# Tuning a minibinder against Halarchaeum aminopyrimidine aminohydrolase

The target is aminopyrimidine aminohydrolase from the archaeon Halarchaeum. The site is a helical surface with aspartates on one side, arginines on the other, and a histidine and nonpolar residues between them.

Target sequence: MSHTDDLRAASAWDDAVEHAFVAKLEAGTLDDAVFRDYLERDYAFVETLAGHLGHAVADAPDMARKRRFADFLATVVGPEDDYFARSFDALPGPALADATIEGGDVGDAFADLFAHAASVGGYAETLAVLVPVEWAYLDWASGIEGDPEAVYHREWVELHDNEAFRSLVAWLREELERELADVGERRRARVERFFTRAVDLEVAFFDAAMAGGER

Starting minibinder: SLAEKLREDFVKNVDKLTPKEIRQEAVYALGLVELEADNIDPDSPEDLENLREAIAYFVAVLKHLPNPENAQYLADFVKQILADNGLDIDLDDF

The predicted pose of the binder on its target:
Amino acid sequence: MSHTDDLRAASAWDDAVEHAFVAKLEAGTLDDAVFRDYLERDYAFVETLAGHLGHAVADAPDMARKRRFADFLATVVGPEDDYFARSFDALPGPALADATIEGGDVGDAFADLFAHAASVGGYAETLAVLVPVEWAYLDWASGIEGDPEAVYHREWVELHDNEAFRSLVAWLREELERELADVGERRRARVERFFTRAVDLEVAFFDAAMAGGER
Amino acid sequence: SLAEKLREDFVKNVDKLTPKEIRQEAVYALGLVELEADNIDPDSPEDLENLREAIAYFVAVLKHLPNPENAQYLADFVKQILADNGLDIDLDDF
């Protein structure tokens, strides 16, 4: 069994990928207000993720890996931004330019976790928070059967269930596998703490969105 | 000690900090707890004292966070660090 399979098994993975939010997204029954609140939180998270990818570039052990993270960063700050603007136009509420974008308590917890990983660790710890964040999204999106009627639901699924994203997640997993091949128990435990905490925050992120009409 | 000086400086200056800056201080203090805990010799009184000073600093910062949910997320991570190292230390004692 691979190291990343062991990390996934130690986490609340199924709570994240089988979350009620995902089930309602698949069924097309997700309230527009809930989905809009979720997108506002996720748009705030995109900035946090972009900052973390800057740390990944710094920590990456060679120029080829730095380039891969730079390409990933370019994707995060480019094409996904257009999706958010179009989706806010289609959903009830203000356009992106006039929206209040806040990640809330869970967004702050993600930012703090990423900052912690960057400050105490190296490449392995930076990957430890990044891998579950991306891999859980691939997992739940690729598991969706059917085709949600709303365009902003379909496109969200498609952003996380495509060949480019599958290739990225596979590469990120390979990088973490390589980092864990020869580490001692202390560093392995630290990586596990980061990985499992990131999964817990994914669950909390969906929980917050589901409660979001009361934000 | 370094942790003691950092705690004293934080308490002196906290009124000048934004909530985000206080969280950033808490993350720094958390990193010190992790380093002390992960490198501890549990039979060393000096190592235990260094760890307790790092925890005291962390808890002092945490008490100034305006949002209890953010404080709980950080406290839970420290509790996990302590548990992973077999350390029976209760943050409520600080």

The binder has 94 residues and meets the site mainly through helices 2 and 4. Every mutation is in the binder, and every target residue mentioned is numbered above 100. All structures and binding effects are computed predictions, and experiments might tell a different story.

## Trial 1: Asn70→Thr and Phe77→Gln

In helix 4, Asn70 grazes the target, while Phe77 rests against Leu113, His116, Arg193, Phe194 and Arg197. Changing them to threonine and glutamine is predicted to destabilize the complex. The binder shifts and Gln77 retains only His116. Lost aromatic packing is the likely cost, though Thr70 may contribute.

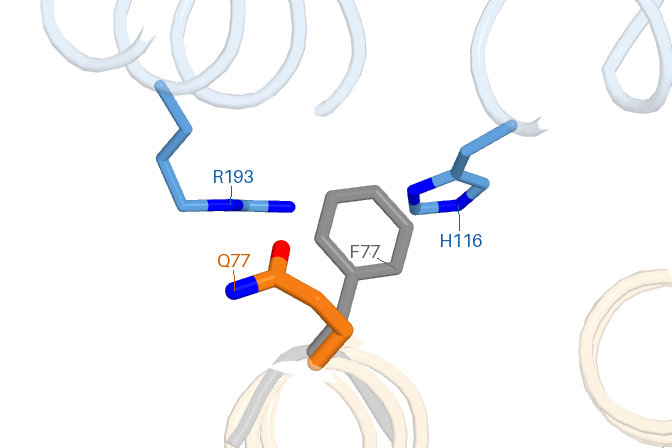
Phe77→Gln near His116 and Arg193, with the old binder laid onto the new pose, the old side chain gray, the new one orange and target residues blue. In every panel, a dashed line is a polar contact in that particular model; a bond that most other predictions lack is treated as absent in the text.

## Trial 2: Asp38→Leu and Asn39→Glu

In the loop after helix 2, Asp38 forms a salt bridge with Arg190, and Asn39 has no lasting partner. Together the mutations are predicted to destabilize the complex strongly. No reliable binding arrangement emerges, perhaps because leucine cannot pair with arginine.

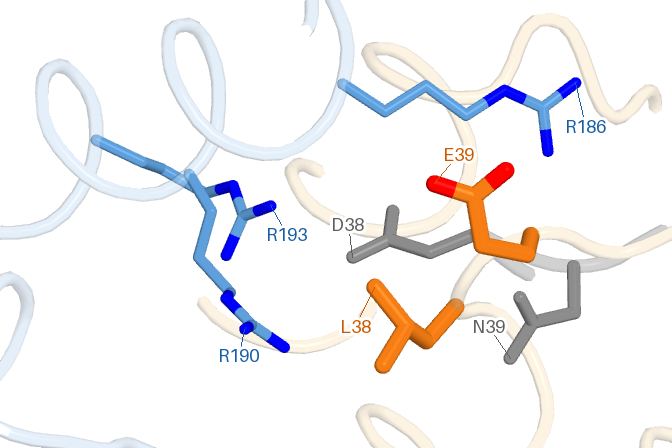
Asp38→Leu and Asn39→Glu beside target Arg186, Arg190 and Arg193.

## Trial 3: Glu34→Gln and Glu69→Asp

Glu34 in helix 2 hydrogen-bonds to His116, lies against Arg190 and pairs with Arg193. Glu69 in helix 4 touches the similarly charged Asp105. The prediction is a large destabilization. Gln34 is left touching Val120, and Asp69 makes no steady contact. Neutralizing one side chain and shortening the other could both matter.

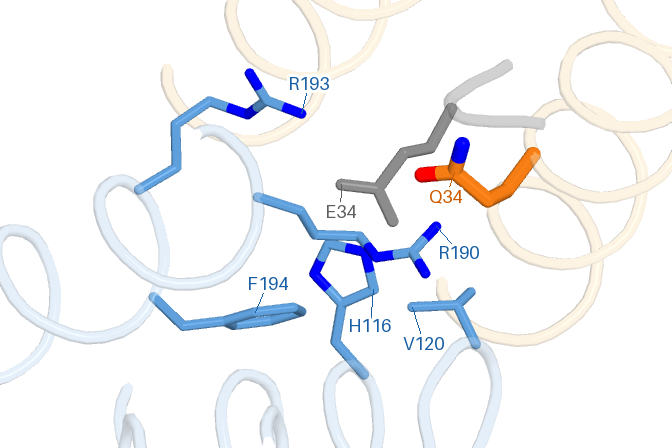
Glu34→Gln among target His116, Val120, Arg190 and Arg193.

## Trial 4: Arg23→Tyr

Arg23 in helix 2 makes salt bridges with Asp108 and Asp112. Tyrosine here is predicted to destabilize the complex. It reaches Asp112 and hydrogen-bonds to His116, but the binder moves, and its Val27 and Leu30 lose packing. The new contacts apparently cannot replace a positive charge facing two aspartates.

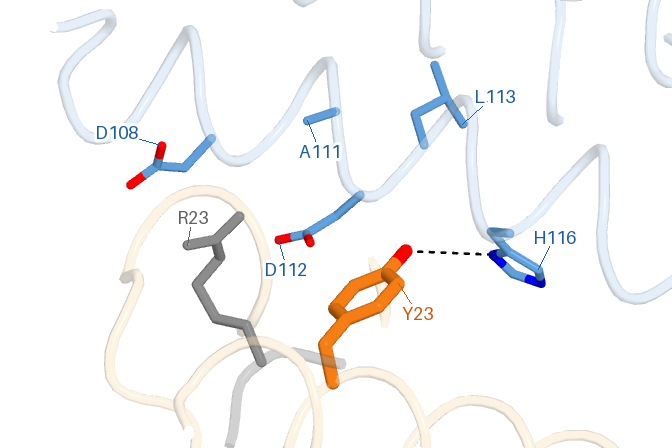
Arg23→Tyr with target Asp108, Asp112 and His116.

## Trial 5: Asp38→Ala

Alanine removes the loop carboxylate that pairs with Arg190. This alone is predicted to destabilize the complex severely, leaving the binder's placement uncertain. As leucine also suggested, this end of the interface probably depends on an acid facing the arginines.

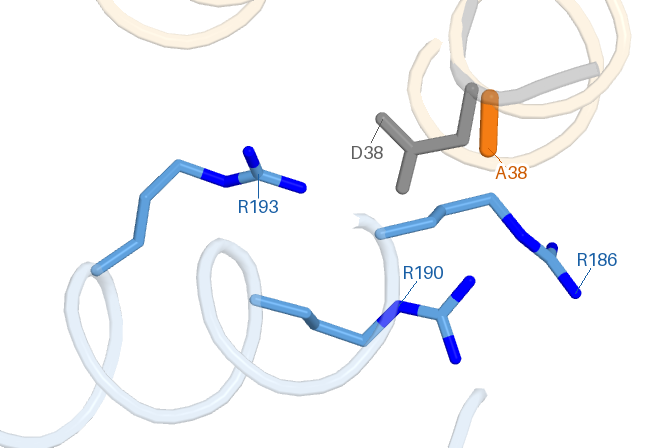
Asp38→Ala, laid onto the earlier pose, near target Arg186, Arg190 and Arg193.

## Trial 6: Glu34→Gln

Glu34, the partner of His116, Arg190 and Arg193, now becomes an amide with nothing else changed. The complex is predicted to be less stable. Gln34 again touches only Val120, and since its size is nearly unchanged, charge is the likely explanation. The larger loss in trial 3 suggests that Asp69 adds its own cost there.

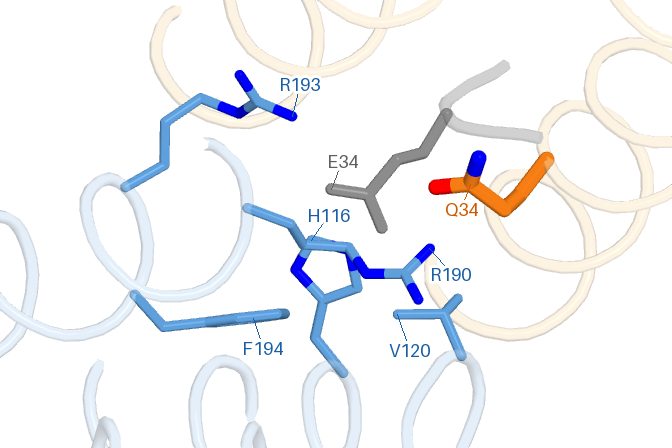
Glu34→Gln with target His116, Val120, Arg190 and Arg193.

## Trial 7: Val27→Ser

Val27 in helix 2 nestles against Asp112, Ala115 and His116. Serine is predicted to destabilize the complex greatly, and no dependable docking results. A small polar group probably cannot supply valine's nonpolar packing.

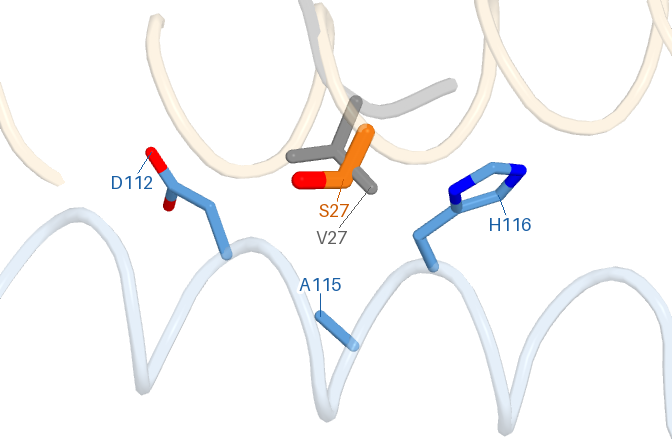
Val27→Ser facing target Asp112, Ala115 and His116.

## Trial 8: Glu4→Lys and Glu69→Phe

Glu4 in helix 1 has no regular target contact, whereas Glu69 puts its negative charge beside Asp105. The pair is predicted to stabilize the complex, and both mutations enter the best design so far. Phe69 lies against Asp105 and Val106, while Lys4 stays unengaged. Trading repulsion for packing is a plausible reason, but neither mutation is tested alone.

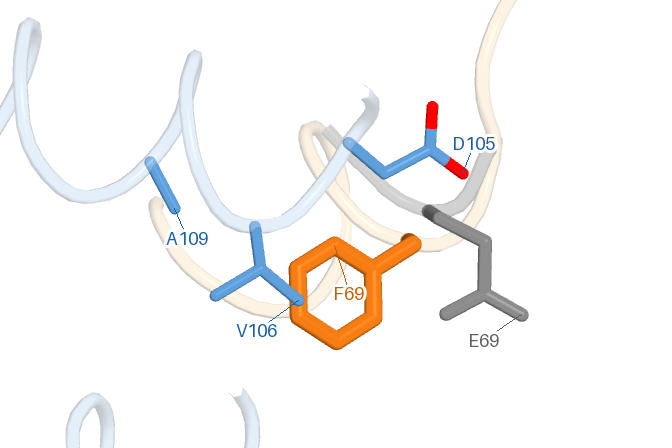
Glu69→Phe beside target Asp105, Val106 and Ala109.

## Trial 9: Glu34→Ile and Phe69→Glu

Isoleucine replaces the acid that engages His116 and Arg193, and Phe69, against Asp105 and Val106, reverts to glutamate. Strong destabilization is predicted, with no well-defined placement. The variant probably both loses a salt bridge and restores a repulsion.

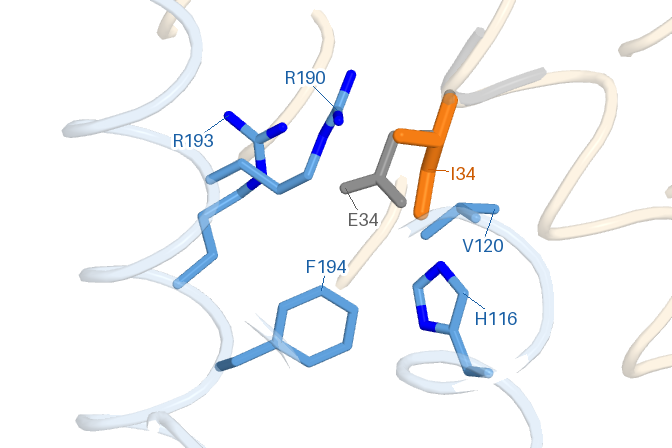
Glu34→Ile, laid onto the earlier pose, near target His116, Arg190 and Arg193.

## Trial 10: Glu34→Arg and Phe69→Glu

The same reversion beside Asp105 now accompanies a charge reversal at Glu34, opposite Arg190 and Arg193. This too is predicted to destabilize the complex greatly, and its geometry is unresolved. Like charges would plausibly meet at both positions.

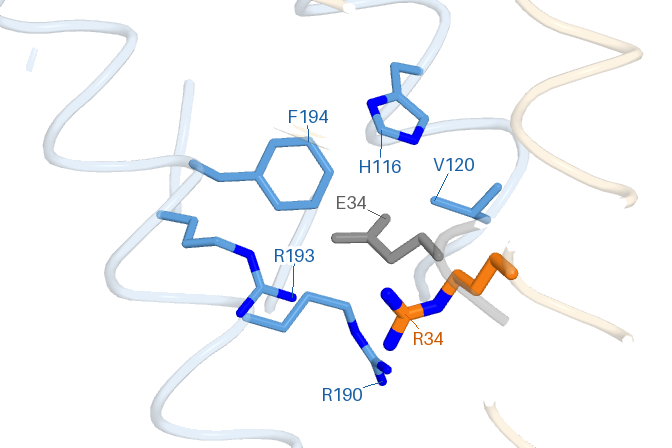
Glu34→Arg near target His116, Arg190 and Arg193.

## Trial 11: Arg23→Lys and Ala37→Thr

Arg23 bridges Asp108 and Asp112, and Ala37, at the end of helix 2, brushes Arg186. The mutations are predicted to destabilize the complex sharply. Yet Lys23 keeps both salt bridges, and Thr37 gains a backbone hydrogen bond to Arg186. Asp38 loses a bridge to Arg193 present in the best design so far, while Glu34 gains one to Arg190. These contacts do not explain so large a loss.

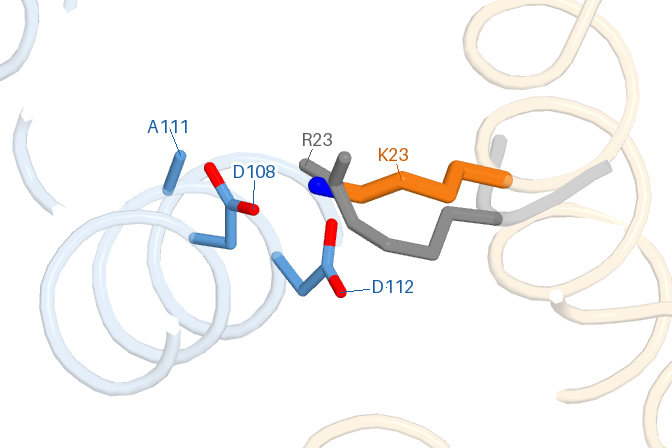
Arg23→Lys with target Asp108, Ala111 and Asp112.

## Trial 12: Val27→Ile and Asp38→Thr

Val27 sits on Asp112, Ala115 and His116. Asp38 at this stage pairs with Arg190 and Arg193 and makes a backbone hydrogen bond to Arg186. A large destabilization is predicted, without a trustworthy bound structure. That fits the other replacements of Asp38, so isoleucine's own effect remains unknown.

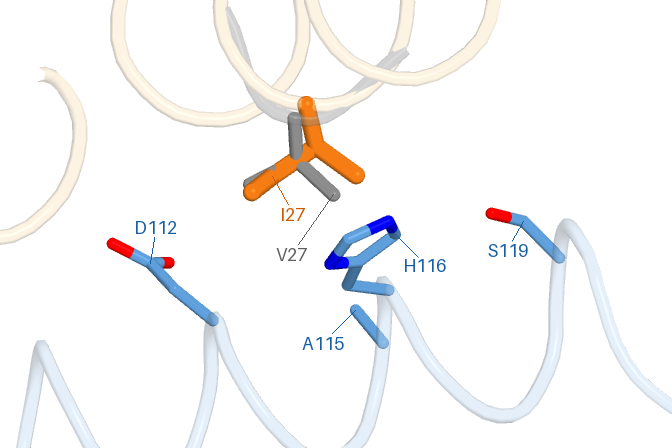
Val27→Ile near target Asp112, Ala115, His116 and Ser119.

## Trial 13: Asp76→Gln and Phe77→Gln

In helix 4, Asp76 only skims Arg197, while Phe77 covers the patch around Leu113 and Phe194. Two glutamines are predicted to destabilize the complex. Gln76 remains marginal and Gln77 keeps only Arg197, again pointing toward the missing ring without isolating it.

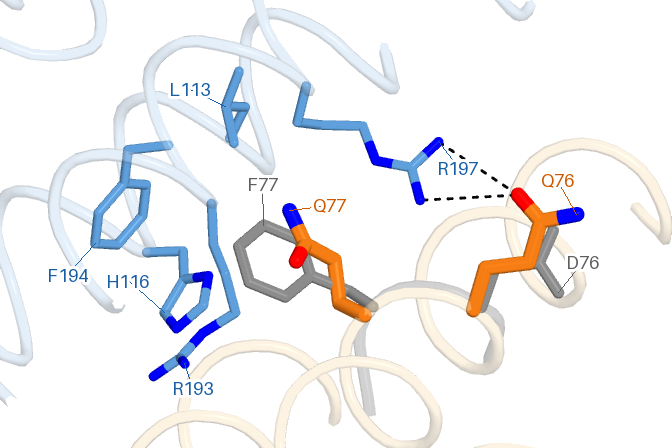
Phe77→Gln and Asp76→Gln near target Leu113, His116, Phe194 and Arg197.

## Trial 14: Asn70→Arg and Tyr73→Val

Asn70 hydrogen-bonds to the backbone of Asp105. One turn along, Tyr73 leans on Ala109, Arg197 and Leu201. Predicted stability falls with this pair. Arg70 bridges Asp108 and Asp112, but the binder's Arg23 loses Asp108, and Val73 reaches only Ala109. The arginines may compete for partners while valine covers less surface.

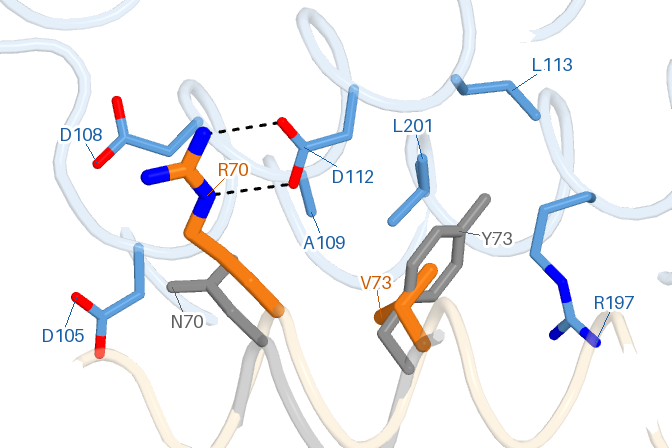
Asn70→Arg and Tyr73→Val with target Asp108, Ala109, Asp112, Arg197 and Leu201.

## Trial 15: Phe69→Ile and Gln80→Glu

Phe69 contacts Asp105 and Val106, and Gln80, farther along helix 4, lies against Arg193. The combination is predicted to destabilize the complex strongly. Ile69 misses Val106, Asn70 loses its hydrogen bond, and Glu80 hardly reaches Arg193 despite its complementary charge. Poorer packing at either mutated position could be responsible.

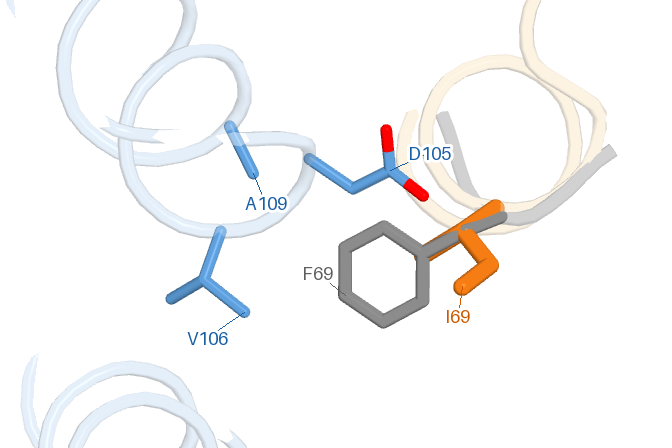
Phe69→Ile beside target Asp105, Val106 and Ala109.

## Trial 16: Asn39→Gly

Loop residue Asn39 makes only glancing contact with Arg186. Glycine is predicted to stabilize the complex and joins the best design so far. Its own contact stays marginal, but Glu34 gains packing against His116 and Val120 and a salt bridge to Arg190. Asp38 gives up its Arg193 bridge and its backbone hydrogen bond to Arg186. Glycine's backbone freedom may let the neighboring acids settle more favorably.

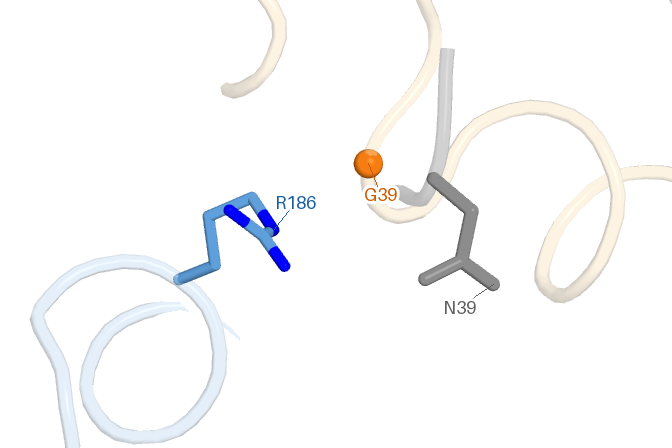
Asn39→Gly near target Arg186.

## Trial 17: Glu36→Leu

Glu36 in helix 2 has no persistent contact with the target. Leucine is predicted to destabilize the complex. It makes no steady contact either, but Glu34 loses packing against His116 and Val120, and Asp38 trades a salt bridge with Arg186 for one with Arg193. The effect appears indirect.

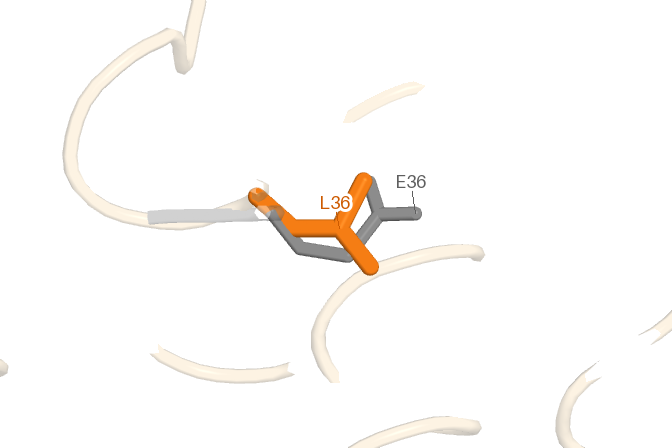
Glu36→Leu, with no target residue close enough to draw.

## Trial 18: Tyr73→Glu

Tyr73 spans Ala109, Arg197 and Leu201 and also hydrogen-bonds with Arg197. Glutamate is predicted to destabilize the complex greatly. It forms a salt bridge with Arg197, which apparently cannot repay the loss of the ring's broad packing.

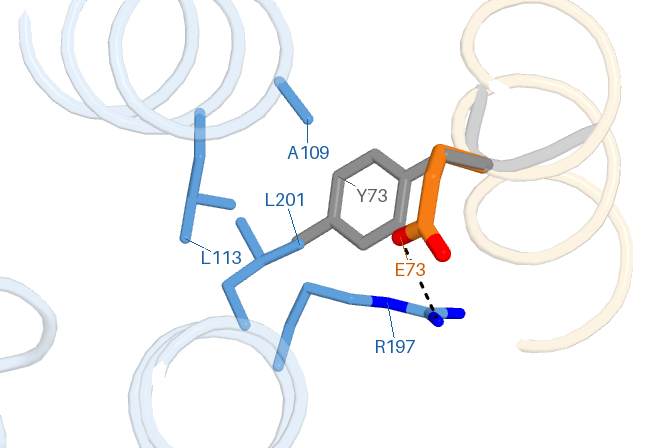
Tyr73→Glu among target Ala109, Leu113, Arg197 and Leu201.

## What this target wants from a binder

The best design overall carries Glu4→Lys, Asn39→Gly and Glu69→Phe. It is predicted to form a much more stable complex than the starting design, with a confidently modelled interface.

Final sequence: SLAKKLREDFVKNVDKLTPKEIRQEAVYALGLVELEADGIDPDSPEDLENLREAIAYFVAVLKHLPNPFNAQYLADFVKQILADNGLDIDLDDF

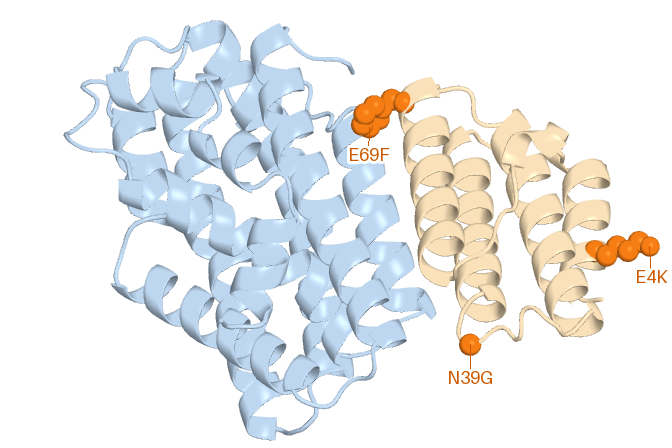
The final complex, with the target pale blue, the binder pale orange and side chains that differ from the start as orange spheres.

The predictions favor complementary charges on both sides of the site. The binder's Arg23 faces Asp108 and Asp112, while its Glu34, Asp38 and the untested Asp84 face the cluster of Arg186, Arg190 and Arg193. For packing, they favor nonpolar Val27 against Ala115 and His116, and aromatic rings along helix 4: Phe69 on Val106, Tyr73 on Ala109 and Leu201, and Phe77 on Leu113 and Phe194. The evidence for Phe69 and Phe77 comes only from paired mutations. Away from close contact, they prefer glycine at 39 and glutamate over leucine at 36.

They argue against removing the acids at 34 and 38, putting an acid beside Asp105, replacing Val27 with a small polar residue, or giving up a well-packed ring to gain a salt bridge.